# A helical minibinder against a Fodinicola YbaB/EbfC family protein

## The starting interface

The starting design was a 75-residue minibinder set against a YbaB/EbfC family nucleoid-associated protein from Fodinicola. All structures and binding outcomes here were predicted by computation, not measured.

Target sequence: MAYGSGGADSYRSAGRFGWWCRDTIATMSASYYASIADIANRLRTLRDEAAKMSATADSPDGLVRATVNARGELLELELDERIYRTADSVALAATINATIQSAATLLEADLAVRSGELFPEESA

Starting design: MKKFKEKIEKLEKLMDKLMKSSDGKEFSFRSFLELIESAVDILDSDDLSEEEKKYIIKMVEFVIKFYIKYLRKSQ

The two are predicted to dock like this:
Amino acid sequence: MAYGSGGADSYRSAGRFGWWCRDTIATMSASYYASIADIANRLRTLRDEAAKMSATADSPDGLVRATVNARGELLELELDERIYRTADSVALAATINATIQSAATLLEADLAVRSGELFPEESA
Amino acid sequence: MKKFKEKIEKLEKLMDKLMKSSDGKEFSFRSFLELIESAVDILDSDDLSEEEKKYIIKMVEFVIKFYIKYLRKSQ
């Protein structure tokens, strides 16, 4: 019994998508098989580019700017001097949190664009 | 050497979680990246047959394309 060719009695998985993936590979054309090395290189490219990605967001009030990377690290946090005029530290902390999340959302969008470029629809 | 079943179990669980979620917010951006990194690590190992590599590649390509479509619908 060949791995990934179907008939996977020993692979009774807890999830149906594992089984679905094995069936999908079994029905795929030989032309996809011939491109395995190319697809692996695209995947490595995506991994490497994602590791270098960062995104920056500003709070609506302009007091906070945050930059994050794909690993979830906060690379930079810029606070406008006007924050010293505010006595509401709870509101400032909430704004910082929201700005960091906004930067993460922008990064996700950038990654989705790049992923689509590296793994385009097969209509072409 | 590591067994193919053990290597792909994490990928299959991540894919299963993605496909089961009616709200993709539980299958976060971080989980997607973890899937990418794990797949590359497995593919770079010396102990996979060509058929095993093909299975992993196809699985991950499908998940990437599915996730991209999901993100577009959520936006």

Residues are the binder's unless marked as the target's. On helix 2, F29, F32 and L33 gathered around target L111, I36 and V40 met target L43 and R47, and D44 formed a salt bridge with target R44. Helix 3 ran past target I36, I39 and F119, while helix 1 touched target F17 and W20. Each variant was made from, and compared with, the best design so far, called the working design.

## Helix 2 and the adjoining face of helix 3

Variant 1 carried F29->A/I57->V. F29 had contacted target A70, L107, E108 and L111, and I57 target I36, I39 and A40. The pair gave a predicted gain and became the working design. The binder repositioned: A29 made a backbone hydrogen bond to target E108, V57 retained target I36 and I39, and R30 bonded backbone to backbone with target A70. Less bulk may have allowed a better fit, though neither change was tested alone.

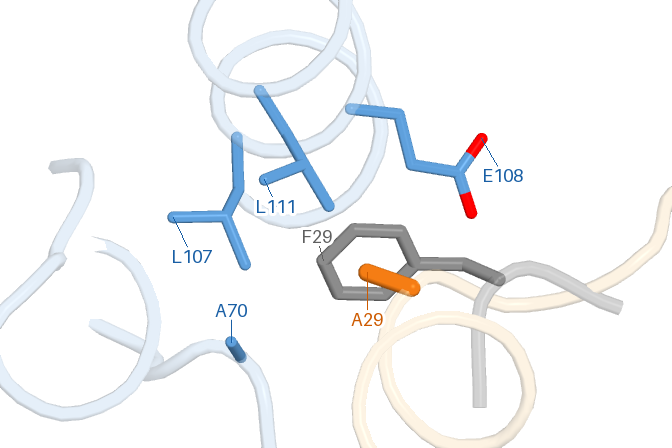
F29->A with target A70, L107, E108 and L111, showing the old side chain in gray, the new in orange and target residues in blue. Here and below, any dashes link polar atoms that lie close in one sampled model; the discussion ignores those that don't recur across predictions.

Variant 2 introduced Y67->F, where the tyrosine had no consistent target contact. Predicted binding was essentially unchanged, and the change was dropped. F67 reached target L111, but the A29 hydrogen bond and K65's contact with target F119 disappeared, possibly offsetting it.

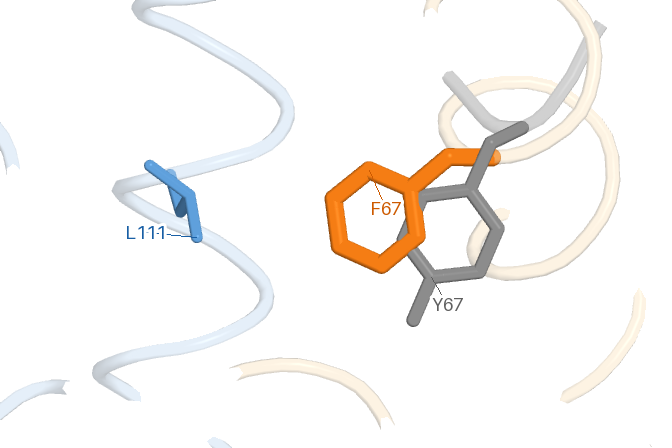
Y67->F with target L111.

Variant 3, A29->E/D44->E, altered the residues hydrogen-bonded to target E108 and salt-bridged to target R44, respectively. It brought a large predicted loss and was discarded. The binder could not be placed reliably, leaving its contacts unknown. Repulsion between E29 and target E108 was plausible, but the longer acid at 44 could also have contributed.

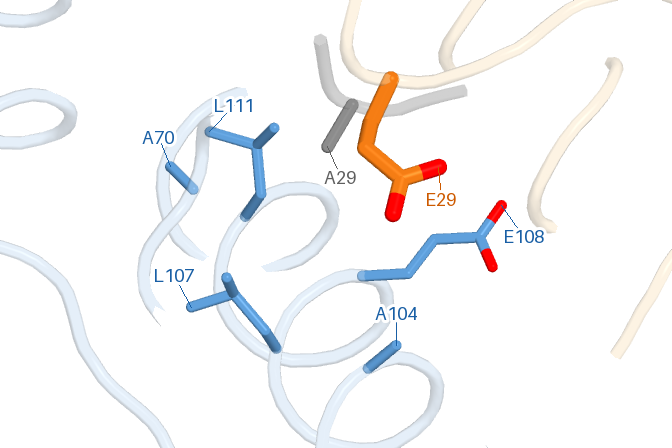
A29->E with target A70, A104, L107, E108 and L111.

In variant 4, F62->Y added a hydroxyl to a ring resting against target W20. The prediction hardly moved, and F62 stayed. Y62 had no persistent target partner, suggesting that this ring contact contributed little.

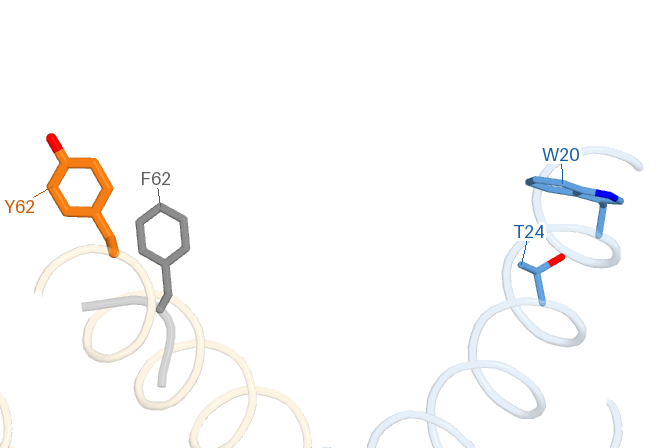
F62->Y with target W20 and T24.

Variant 5, L71->V, shortened a side chain touching target A112. It was predicted to strengthen binding and was carried forward. V71 kept that contact, and Y67 now met target L111 and A112, although E61 left target I39 and K65 left target F119. The smaller valine may have made room for the tyrosine one turn away.

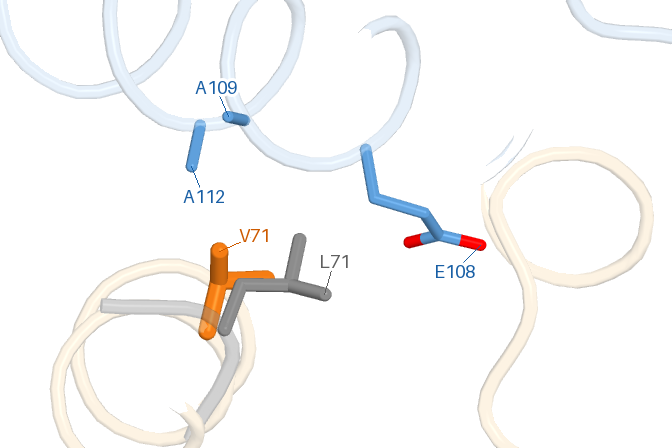
L71->V with target E108, A109 and A112.

Variant 6 carried E37->D. The glutamate had lain against target R47 and formed a salt bridge with target R71. Predicted binding stayed level, so E37 remained. D37 still touched target R47 but lost the bridge, presumably through shorter reach, and R30 lost its backbone bond to target A70. Neither link appeared essential.

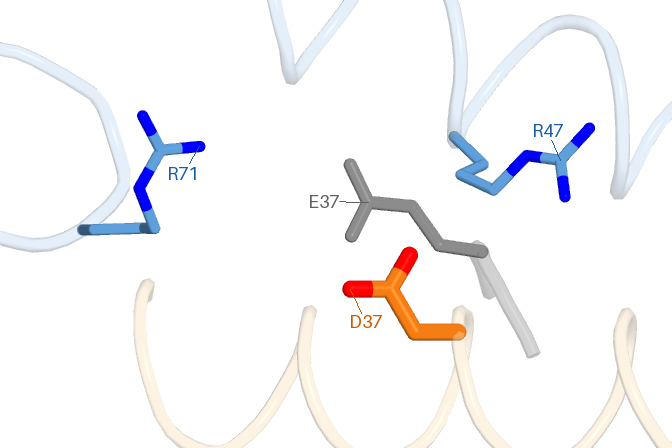
E37->D with target R47 and R71.

## Helix 1 and the length of helix 3

Variant 7 combined K5->E/E61->K. K5 had no regular target partner, while E61 touched target Y32 and, in the starting design, had sat near target E122. The result was a predicted gain, and both changes entered the working design. K61 formed salt bridges with target E121 and E122. Elsewhere, E12 paired with target R16, and Y55 met target R16 and W20. Matching the acidic patch with a positive charge was the likeliest explanation, although E5, still without a target partner, was not tested separately.

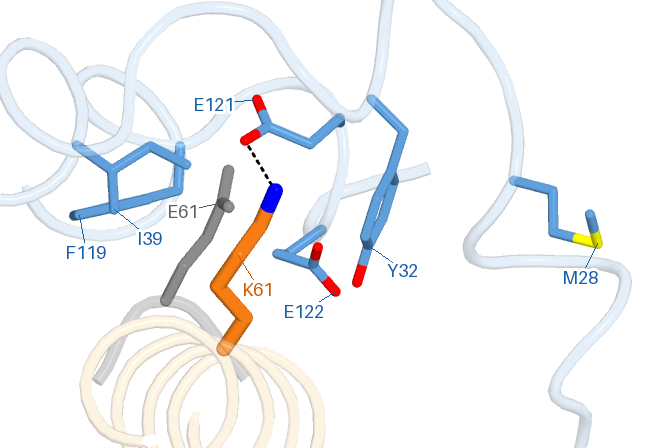
E61->K with target M28, Y32, I39, F119, E121 and E122.

Variant 8 carried E50->P/V57->Q. E50 had only grazed target I36, and V57 had contacted target I36 and I39. The pair was neutral in the prediction and was not kept. P50 met target Y33, while Q57 preserved the valine's contacts and hydrogen-bonded to the backbone of target I36. E12 and Y55 both lost target R16, perhaps cancelling any benefit.

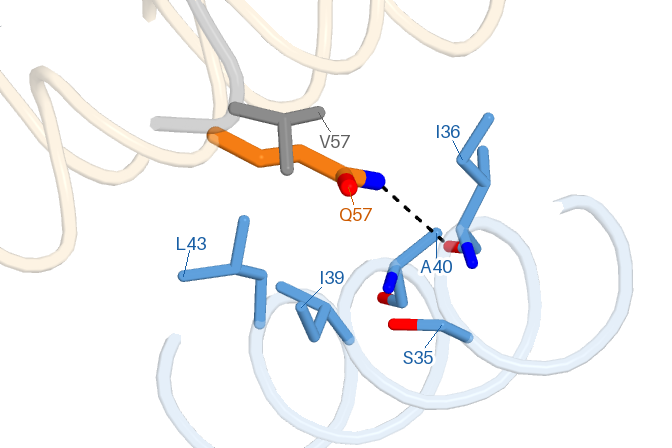
V57->Q with target S35, I36, I39, A40 and L43.

In variant 9, K53->A truncated a lysine lying against target I36. Predicted binding was similar, and K53 was retained. A53 only brushed target I36, and the contacts with target R16 again lapsed. The long side chain therefore seemed dispensable.

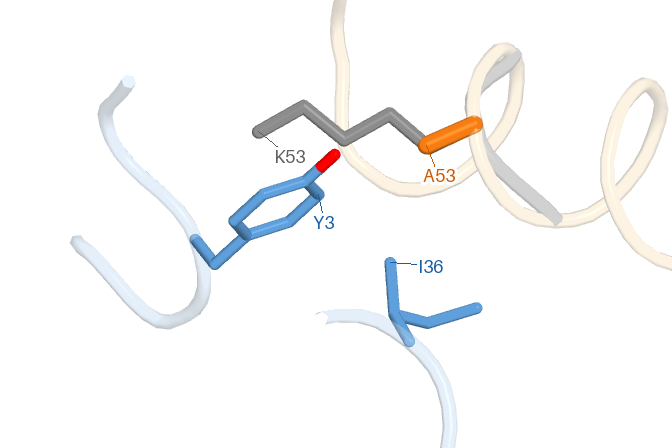
K53->A with target Y3 and I36, the old binder superimposed on the new pose.

Variant 10, K65->R, replaced a lysine touching target E122. There was no clear predicted gain or loss, and the working design stood. R65 added a salt bridge to target E122, which I64 now also touched. With K61 already paired there, another positive partner may have offered little.

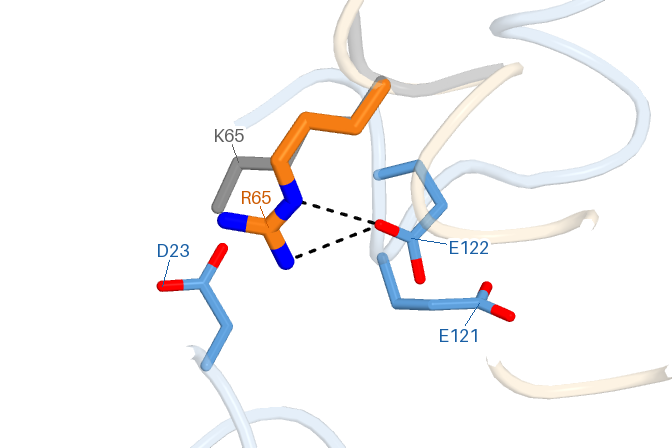
K65->R with target D23, E121 and E122.

## The surface facing the target's C-terminal region

Variant 11 repeated Y67->F in a new setting, since Y67 now contacted target L111 and A112 and hydrogen-bonded to the backbone of target E108. Predicted binding held steady, and the tyrosine stayed. F67 gave up the hydrogen bond but kept the nonpolar contacts, suggesting that the hydroxyl mattered little.

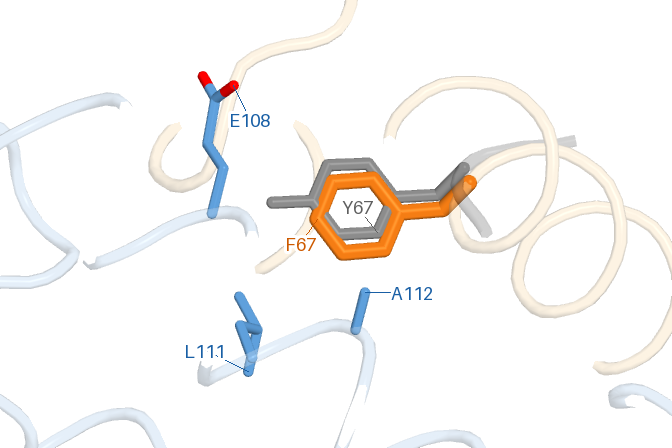
Y67->F with target E108, L111 and A112.

Variant 12, K65->A, removed the charge from the lysine beside target E122. It left predicted binding about the same and was set aside. A65 still touched target E122, while R72 lost a hydrogen bond to target S123. Together with variant 10, this implied that charge at 65 was unimportant.

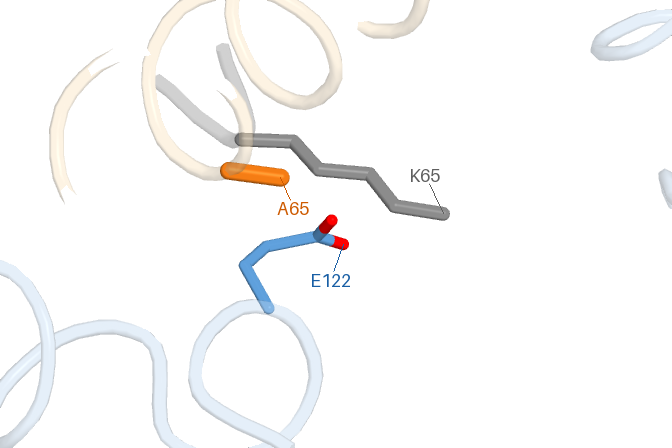
K65->A with target E122.

Variant 13 carried M59->Y/I64->R. M59 had rested against target W20, and I64 against target F119. The pair was predicted to weaken binding greatly and was rejected. The binder moved, Y59 met target I25 instead, and R64 contacted target S115 and F119 and formed a salt bridge with target E121. Contacts with target R16 and A50 were lost. A bulkier ring, a charge at a nonpolar site, or both may have disturbed the fit more than the new bridge could repay.

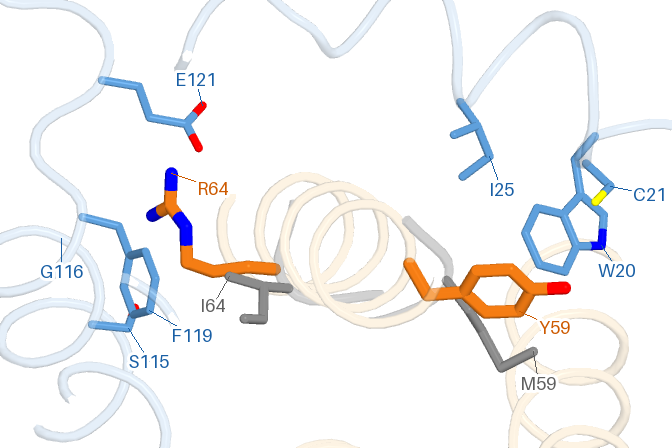
M59->Y/I64->R with target W20, C21, I25, S115, G116, F119 and E121.

In variant 14, I64->V trimmed the side chain contacting target F119. The predicted effect was negligible, and I64 remained. V64 still reached target F119, so a smaller branched hydrophobic residue apparently sufficed.

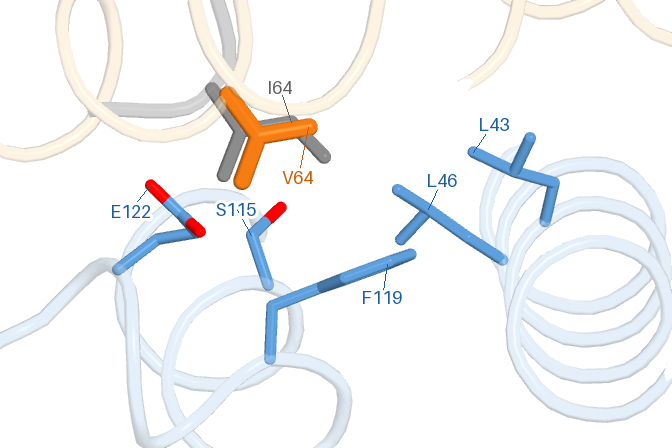
I64->V with target L43, L46, S115, F119 and E122.

Variant 15 combined K65->R/Y67->F, at the lysine touching target E122 and the tyrosine engaging target E108, L111 and A112. Predicted binding was comparable to that of the working design, which was kept. R65 gained its salt bridge and F67 lost the hydrogen bond, as each had alone, while helix 1 lost contacts with target R16, W19 and W20. The changes showed no sign of reinforcing each other.

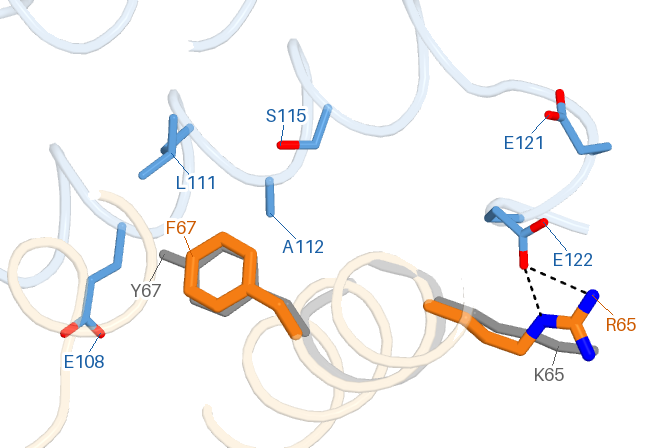
K65->R/Y67->F with target E108, L111, A112, S115, E121 and E122.

Variant 16 carried F32->L/Y67->R. F32 had spanned target L46 and L111, and Y67 had engaged target E108, L111 and A112. A large predicted loss followed, and neither change was kept. In an altered binding position, L32 touched target L111 and A112 but no longer target L46. R67 formed a salt bridge with target E108 but lacked the ring's nonpolar contacts. Removing both aromatics probably left this hydrophobic patch poorly filled, though their separate effects were unresolved.

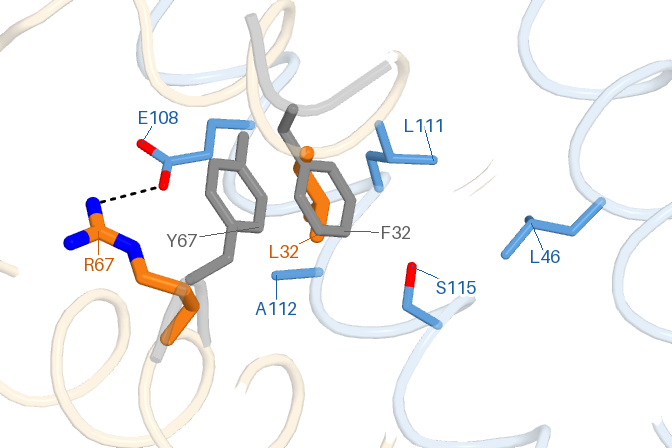
F32->L/Y67->R with target L46, E108, L111, A112 and S115.

## The whole interface

The best design was variant 7, which carried K5->E/F29->A/I57->V/E61->K/L71->V and represented a large predicted gain over the start. Its interface was modelled with confidence.

Final design: MKKFEEKIEKLEKLMDKLMKSSDGKEFSARSFLELIESAVDILDSDDLSEEEKKYIVKMVKFVIKFYIKYVRKSQ

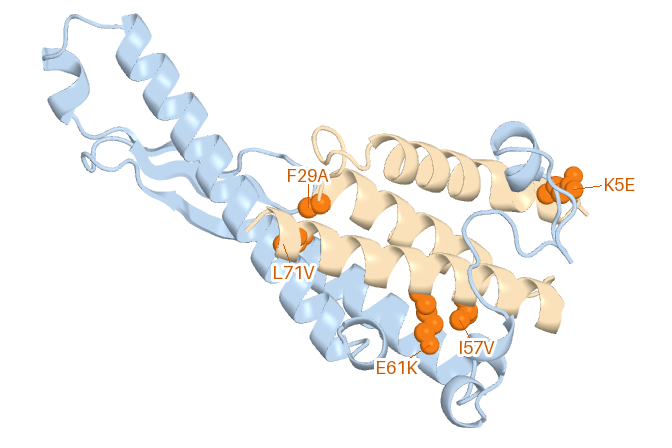
The final complex, with the target in pale blue, the binder in pale orange and side chains that differ from the start as orange spheres.

The predictions favored a hydrophobic core, with F32, I36, V40 and V60 covering target L43, L46 and L111, and M59 against target W20. Either tyrosine or phenylalanine served at 67, and either isoleucine or valine at 64. Smaller side chains were favored near target E108 and A112: valine at 71, and alanine at 29, the latter introduced together with valine at 57.

Around that core, the favored design matched the target's charges, notably with K61 facing target E121 and E122 and D44 facing target R44. Positions 37, 50, 53, 57, 62 and 65 tolerated the alternatives tried. The predictions argued against three paired changes: an acid at 29 with a longer acid at 44, a bulky ring at 59 with arginine at 64, and removal of the aromatics at 32 and 67. Each put a charge at a previously uncharged interface position, and even where a new salt bridge formed, predicted binding fell sharply.